Scientist: The target is the Phage ABA sandwich domain-containing protein from Burkholderiales, with this sequence: MEDRDFLKLAAKAAGLPLSSEWDSAREGILIGEGAGDLKPWNPLADNGEALQLAVTLRLWLHVEKYGASARRPGDAWLGCEAHKYGGIEAATRRAIVRVAAAIGKEQ

The starting binder is this nanobody: EVQLVESGGGVVQPGGSLRLSCAASGFTDGIFLMYWYRQAAGIERELIASIESGGAADYVDSVKGRFTISRDNSENTMYLQMNSLRAEDTGLYYCASPDSSRESVDIEENLYWGQGTLVTVSS

Modelled complex:
């Protein structure tokens, strides 16, 4: 599954209005309800957007030296290894987005 | 070639104990997260415990207080100490660990799996 597919599902889970699939120039999916109000959204690349996504979905997080994991209470922990994603911040964003995408697929 | 090999299953009486082992090999890096799953006949496979490389462990409610997960990172081996066993604990016990080459939304599709070790709790 590609990153933009994860981002679409994560946006669905968070209730965000998608206006386009992918915008390479803005490095993300455009969110908004009108042409003048579109903003790029990519919690895989932006710490603030990832944190806000985790807060909106009330995710549990566990961050260690070698990786990060995320879940909803009651689900299995989903882990992302720091060395695969270029560091612990990127692994943490990845874990948040993948859990959010799983939630979005259920809807 | 990545392999997960469970051992230690057997037949025990209710109230008895067993210790399961999972030997991991073929991983090119350290293993961050490992799981124990079980599957009773006619039921979907279920997660029962997980442990991170730093030792943080988690359990489903049905096994809390009876089962203890642990790991030896120097030998890439995970253990499940099962005490106070009940008939409903009967099933195939699998160890699992993330396959970092896979990114499905379904977590179980992203795991390496062992072949399982059978635990039978019967009077």
């Amino acid at each position: 599954m590609e990153d933009r597919d994860f981002l679409k599902l994560a946006a669905k889970a968070a209730g965000l209005p998608l206006s386009s699939e992918w915008d390479s120039a803005r490095e993300g999916i455009l969110i908004g309800e009108g042409a003048g109000d579109l903003k790029p959204w990519n919690p895989l690349a932006d710490n603030g957007e990832a944190l806000q996504l985790a807060v909106t979905l009330r995710l549990w997080l566990h961050v260690e030296k070698y990786g990060a994991s995320a879940r909803r209470p009651g689900d299995a922990w989903l882990g992302c290894e720091a060395h695969k994603y270029g560091g612990i911040e990127a692994a943490t964003r990845r874990a948040i987005v993948r859990v959010a995408a799983a939630i979005g697929k259920e809807q | 070639e990545v392999q997960l090999v469970e051992s230690g299953g057997g037949v025990v009486q209710p109230g008895g104990s067993l210790r399961l082992s999972c030997a991991a090999s073929g991983f090119t890096d350290g293993i961050f997260l490992m799981y124990w799953y079980r599957q009773a006949a006619g039921i979907e496979r279920e997660l029962i415990a997980s442990i991170e490389s730093g030792g943080a462990a988690d359990y489903v409610d049905s096994v809390k207080g009876r089962f203890t997960i642990s790991r030896d990172n120097s030998e890439n081996t995970m253990y499940l100490q099962m005490n106070s066993l009940r008939a409903e604990d009967t099933g195939l016990y699998y160890c699992a660990s993330p396959d970092s080459s896979r990114e499905s939304v379904d977590i179980e599709e992203n795991l390496y799996w062992g072949q399982g070790t059978l635990v039978t709790v019967s009077s």

All structures and binding outcomes here are predictions, not measurements.

With residues numbered sequentially along each chain, what does E103D in the binder's CDR3 do?

Colleague: Predicted binding is greatly reduced. The binder's Glu103 forms a salt bridge with target Arg94, hydrogen-bonds to Tyr85 and rests against Phe6. With aspartate, the model cannot place the binder reliably. The charge is the same but the side chain is one carbon shorter, so reach probably matters.

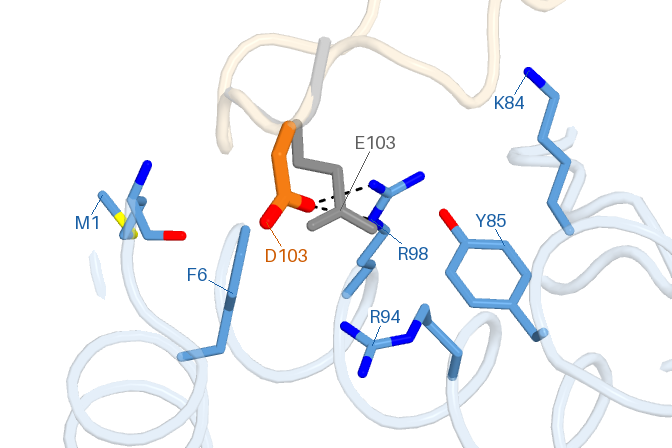
E103D, with the old side chain gray, the new one orange and target residues, including Phe6, Tyr85 and Arg94, blue. Only one of the repeated predictions is pictured each time, with dashes for its possible hydrogen bonds; some don't hold up in repeat predictions, and the text doesn't count them.

Scientist: What about P98L, also in CDR3?

Colleague: Predicted binding is improved. Pro98 has no consistent partner, whereas leucine lies against target Glu81. Nearby, binder Ser100 gains a hydrogen bond to Glu81 and stops packing against Lys84. Leucine may both supply contact surface and free the backbone from proline's ring. This variant becomes the parent sequence.

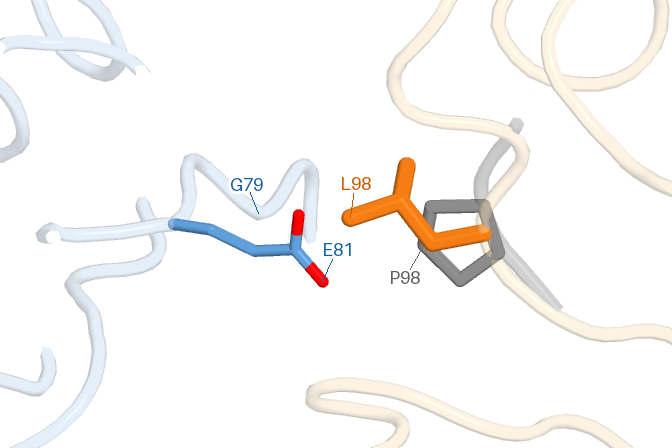
P98L beside target Gly79 and Glu81.

Scientist: How does S50E+V105A+D106R fare?

Colleague: It is predicted to be very damaging. In the parent sequence, CDR3's Val105 nestles among target Met1, Phe6, Ala101 and Lys105, Asp106 has no stable contact, and CDR2's Ser50 only grazes Trp77. The variant has no dependable binding mode. Alanine may underfill the valine's site, but the charge changes could also be responsible.

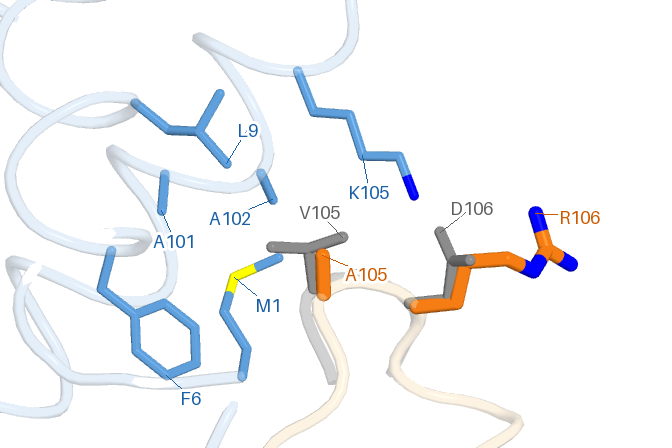
V105A and D106R laid onto the parent sequence's pose, near target Met1, Phe6, Ala101 and Lys105.

Scientist: And F32Q+S53W+L98N, with an edit in each CDR?

Colleague: By the model, this variant is far less likely to bind. Binder Phe32 normally covers the target's strands around Gly67, Ala68 and Gly79, while Ser53 hydrogen-bonds to target Glu64 and Leu98 meets Glu81. No convincing complex emerges after the edits. Making hydrophobic side chains polar could cost packing, and tryptophan could crowd its site, but these effects cannot be separated.

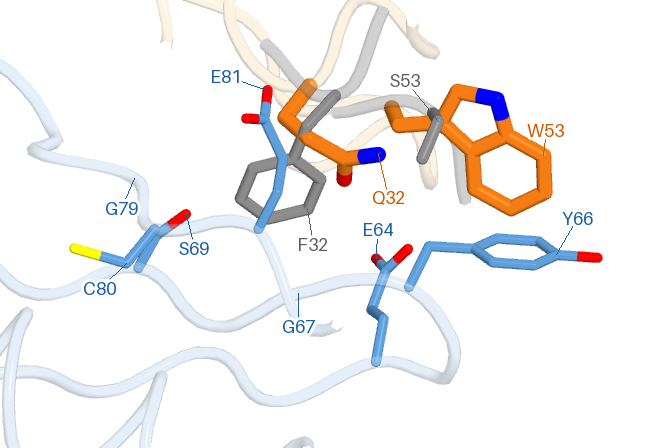
F32Q and S53W with target residues including Glu64, Tyr66, Gly67 and Gly79.

Scientist: What happens with E103I?

Colleague: Predicted binding falls sharply, and the binder's placement becomes uncertain. Isoleucine could in principle lean on target Phe6, but it cannot reproduce the glutamate's bonds to Tyr85 and Arg94. Taken with E103D, this suggests that the site needs both a carboxylate and the length to deliver it.

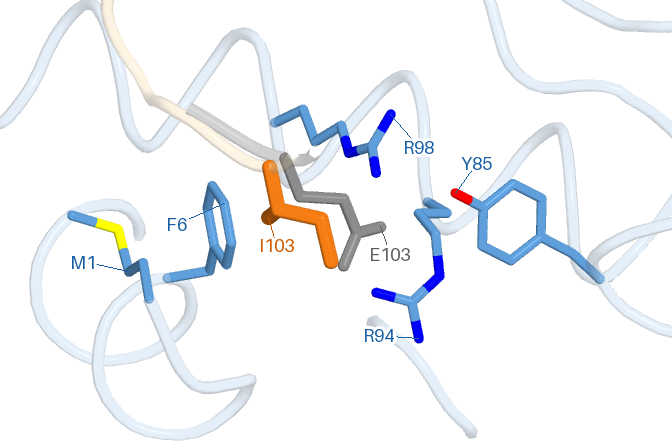
E103I among target Met1, Phe6, Tyr85, Arg94 and Arg98.

Scientist: What does D58N do in CDR2?

Colleague: The variant is expected to be a weaker binder. Asp58 makes a salt bridge with target Arg71 and sits against Trp77, while asparagine keeps only a hydrogen bond to Arg71. Elsewhere, binder Leu98 gains contact with target Gly79, and binder Asp29 leaves His83. Since asparagine and aspartate are similar in size, the lost charge is the likely cause.

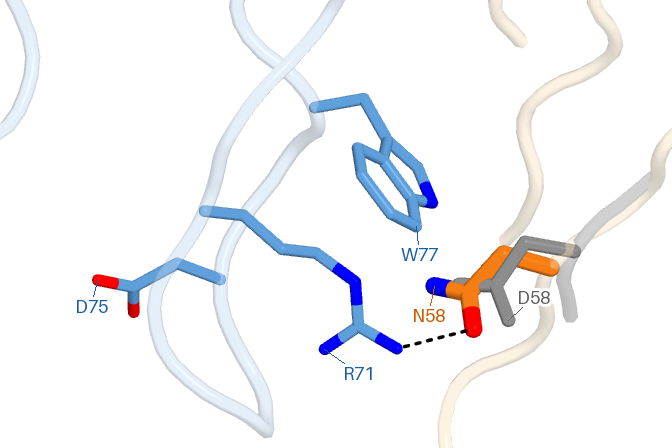
D58N beside target Arg71, Asp75 and Trp77.

Scientist: How about D58G+L98G+R102G?

Colleague: Predicted binding is much reduced, with no trustworthy arrangement of the two proteins. The edits remove the side chain that holds target Arg71 and Trp77, and the leucine that meets Glu81. Binder Arg102 in CDR3 only brushes Lys84 and Arg98. Lost contacts and a more flexible backbone could both contribute.

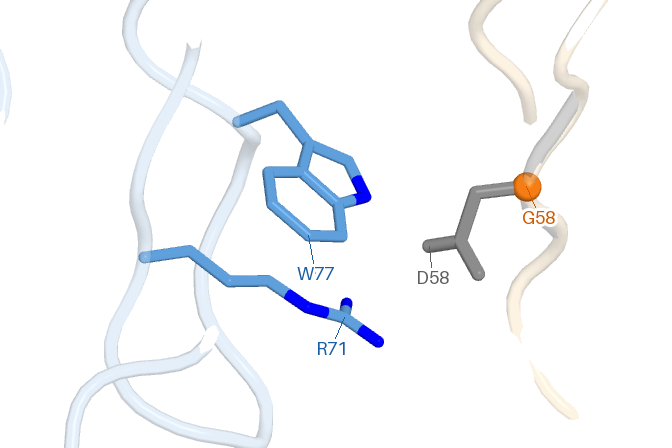
D58G laid onto the parent sequence's pose, with target Arg71 and Trp77.

Scientist: What is the effect of V105P?

Colleague: It is less likely to bind, by the model. Proline keeps the valine's target partners, Met1, Phe6, Ala101 and Lys105, and adds Ala102, so the contacts do not explain the decline. Its ring may constrain the CDR3 backbone unfavorably.

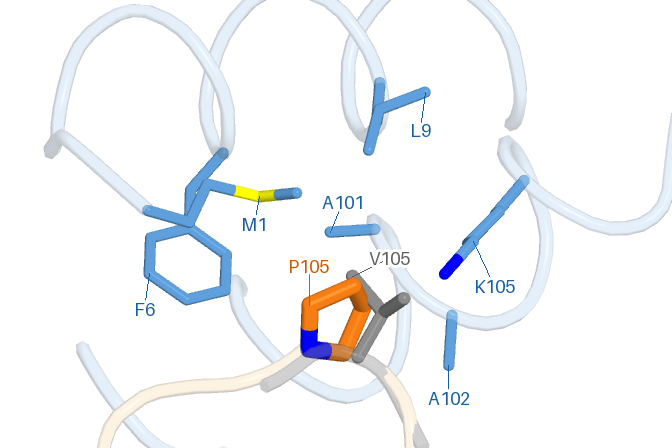
V105P against target residues including Met1, Phe6, Ala101, Ala102 and Lys105.

Scientist: And I107L, further along CDR3?

Colleague: That edit is predicted to be advantageous. Isoleucine touches target Ala76 and Leu78, and leucine only Leu78. However, binder Glu103 and Asp106 gain salt bridges to target Arg98 and Lys105, respectively, and binder Asp29 gains a hydrogen bond to His83, although Val105 loses target Phe6. The different branching may let the loop settle into better charge pairing. Leu107 joins Leu98 in the parent sequence.

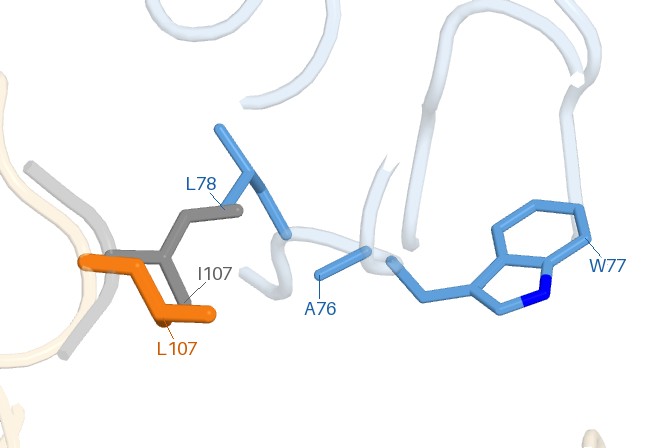
I107L beside target Ala76, Trp77 and Leu78.

Scientist: What comes of Y35I+S53A+S100G?

Colleague: A much weaker binder is expected. Tyr35 in CDR1 hydrogen-bonds to the backbone of target Trp77, whereas isoleucine makes no lasting contact. Gly100 trades the serine's bond to target Glu81 and its packing against Lys84 for a backbone bond to Lys84. Position 53 stays marginal. Binder Leu33 and framework Leu47 also lose target Trp77 and Ala76, suggesting that this edge loosens, though no single edit can be blamed.

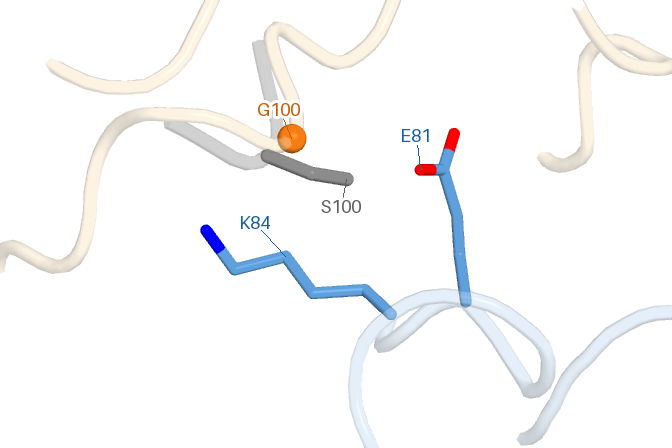
S100G with target Glu81 and Lys84.

Scientist: What does V105H do?

Colleague: It is predicted to be highly damaging. Valine fits among target Met1, Ala101, Ala102 and Lys105, and with histidine the model settles on no reliable complex. A larger, polar ring probably suits this compact, largely nonpolar site poorly.

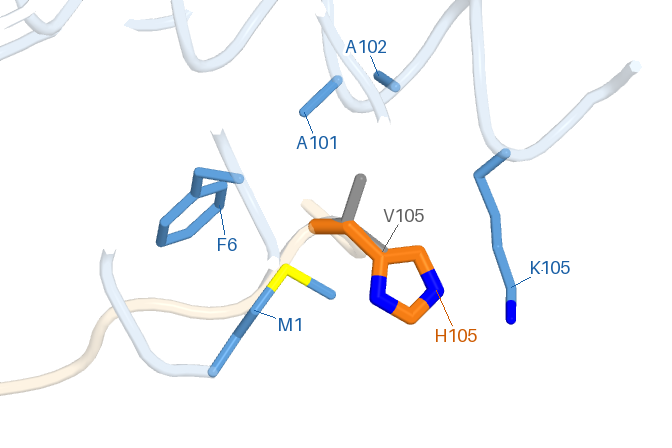
V105H among target Met1, Phe6, Ala101, Ala102 and Lys105.

Scientist: And S100W?

Colleague: The model makes binding far less likely. Binder Ser100 hydrogen-bonds to target Glu81 and lies against Lys84, while the tryptophan variant cannot be positioned with confidence. The hydroxyl is gone, and there may be too little room for an indole ring.

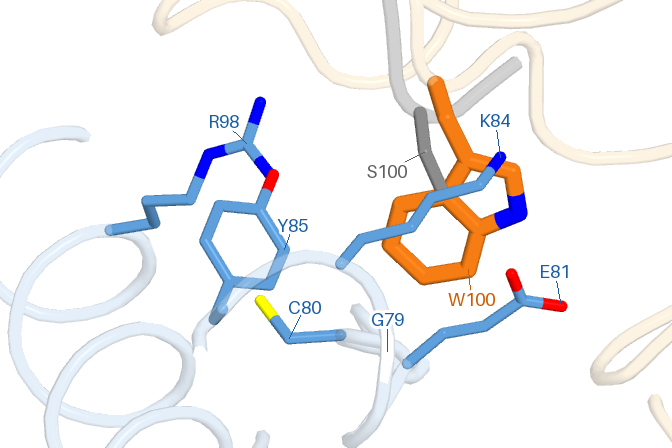
S100W near target residues including Glu81, Lys84 and Tyr85.

Scientist: How does G30S+F32P+D106S turn out?

Colleague: Predicted binding drops steeply, leaving no well-defined complex. Binder Gly30 in CDR1 hardly reaches target Glu81, but Phe32 spreads across the target's strands, and Asp106 pairs with Lys105 in this parent sequence. Losing the aromatic ring, restricting CDR1 and removing the salt bridge are all plausible causes.

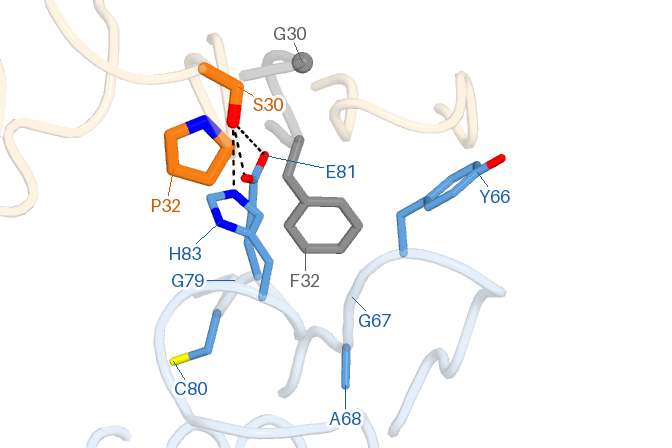
F32P and G30S with target residues including Gly67, Ala68, Gly79 and Glu81.

Scientist: What about S100T?

Colleague: Predicted binding is greatly reduced. Threonine touches target Glu81 and Lys84 and makes a backbone hydrogen bond to Lys84, but the serine's bond to Glu81 disappears. Binder Leu98 also loses Glu81. The extra methyl group may disturb the local geometry, which would fit the tryptophan result: this site seems to have little room to spare.

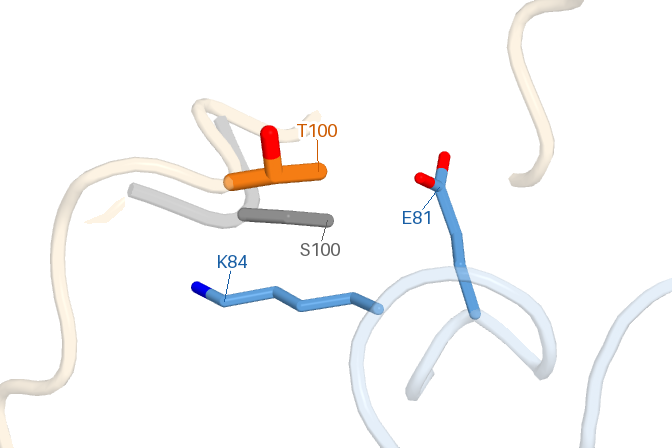
S100T beside target Glu81 and Lys84.

Scientist: And S101K, at the neighboring CDR3 position?

Colleague: This variant is expected to bind more weakly. Serine and lysine both only skim target Lys84, and binder Ser53 gains a hydrogen bond to Glu64, so the contacts offer no clear explanation. Repulsion between the lysines is one possibility.

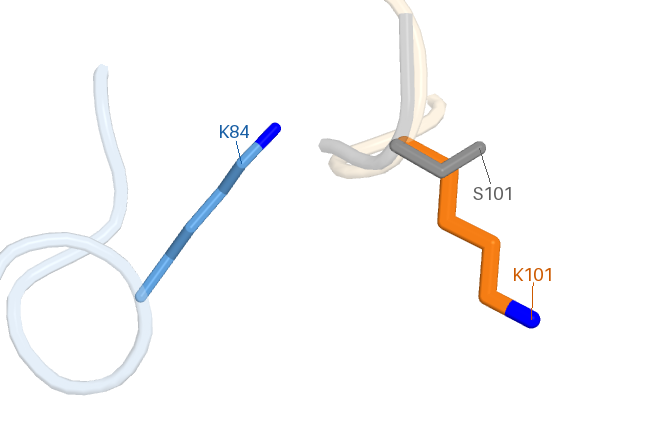
S101K near target Lys84.

Scientist: What happens with E52D in CDR2?

Colleague: It is predicted to be severely damaging. Glu52 hydrogen-bonds to target His62 and Ser69. Aspartate keeps the His62 bond but loses Ser69, while remaining near the like-charged Glu64. Despite some gains elsewhere, binder Gly54 loses its backbone bond to Glu64, and Leu33 loses target Trp77. The shorter acid apparently cannot span both partners.

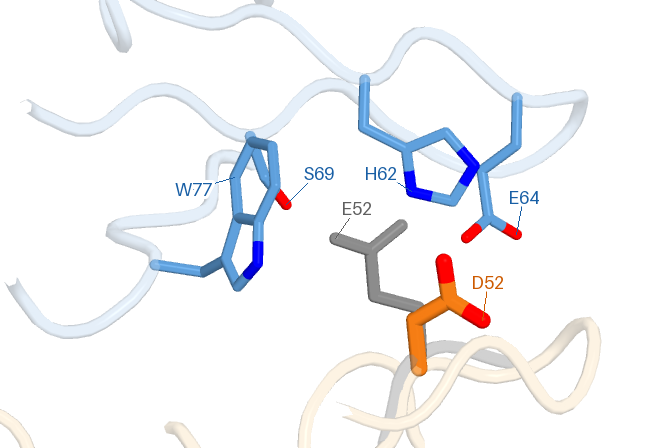
E52D among target His62, Glu64, Ser69 and Trp77.

Scientist: What does L33I+S53I+R102K do?

Colleague: Predicted binding is improved. Ser53 scarcely touches target Glu64 and Tyr66, whereas Ile53 packs against Tyr66, as binder Phe32 now does too. Ile33 in CDR1 retains target Trp77, and Lys102, like the arginine, only grazes Arg98. Binder Asp29 loses His83, and Phe32 loses Ser69. Nonpolar packing around Tyr66 may outweigh those losses, but no edit is tested alone. All three enter the parent sequence.

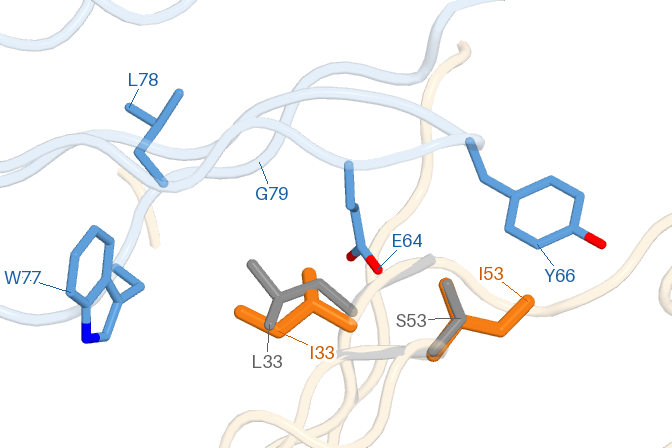
L33I and S53I with target residues including Glu64, Tyr66 and Trp77.

Scientist: Which design is best overall?

Colleague: The one carrying L33I+S53I+P98L+R102K+I107L. It has a confidently modelled interface and is expected to be a much stronger binder than the start. Its sequence is: EVQLVESGGGVVQPGGSLRLSCAASGFTDGIFIMYWYRQAAGIERELIASIEIGGAADYVDSVKGRFTISRDNSENTMYLQMNSLRAEDTGLYYCASLDSSKESVDLEENLYWGQGTLVTVSS

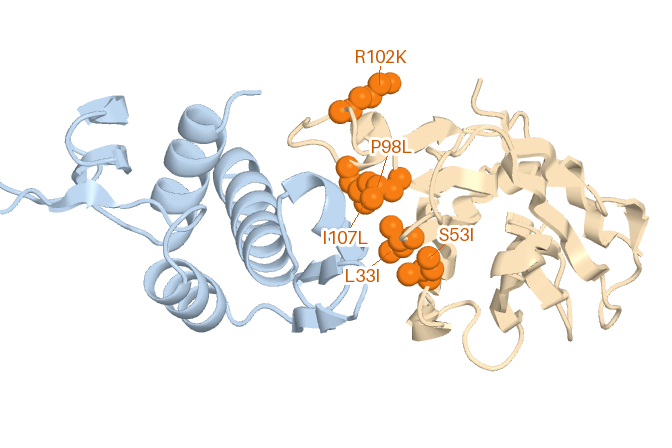
The final complex, with the target pale blue, the binder pale orange and side chains that differ from the start as orange spheres.

Scientist: What does this target want from a binder?

Colleague: The predictions favor precisely placed acids on the binder. Glu103 reaches target Arg94 and Tyr85, Glu52 spans target His62 and Ser69, and Asp58 pairs with target Arg71. They also favor a small serine at 100 for bonding to target Glu81, and the best design keeps Tyr35 bonded to the backbone of target Trp77.

Around these, the favored binder side chains are hydrophobic: Phe32 over the target's strands, Ile33 against Trp77, Ile53 against Tyr66, Leu98 against Glu81 and a compact Val105 by Ala101. Leucine is preferred to isoleucine at 107, perhaps indirectly. The evidence for positions 32, 33, 35 and 53 comes only from combined edits, so it is less certain.

The predictions argue against shortening either glutamate, neutralizing binder positions 58 or 103, enlarging Ser100, putting proline or histidine at 105, or placing lysine at 101. At this interface, even a single carbon added or removed can cost much of the predicted binding.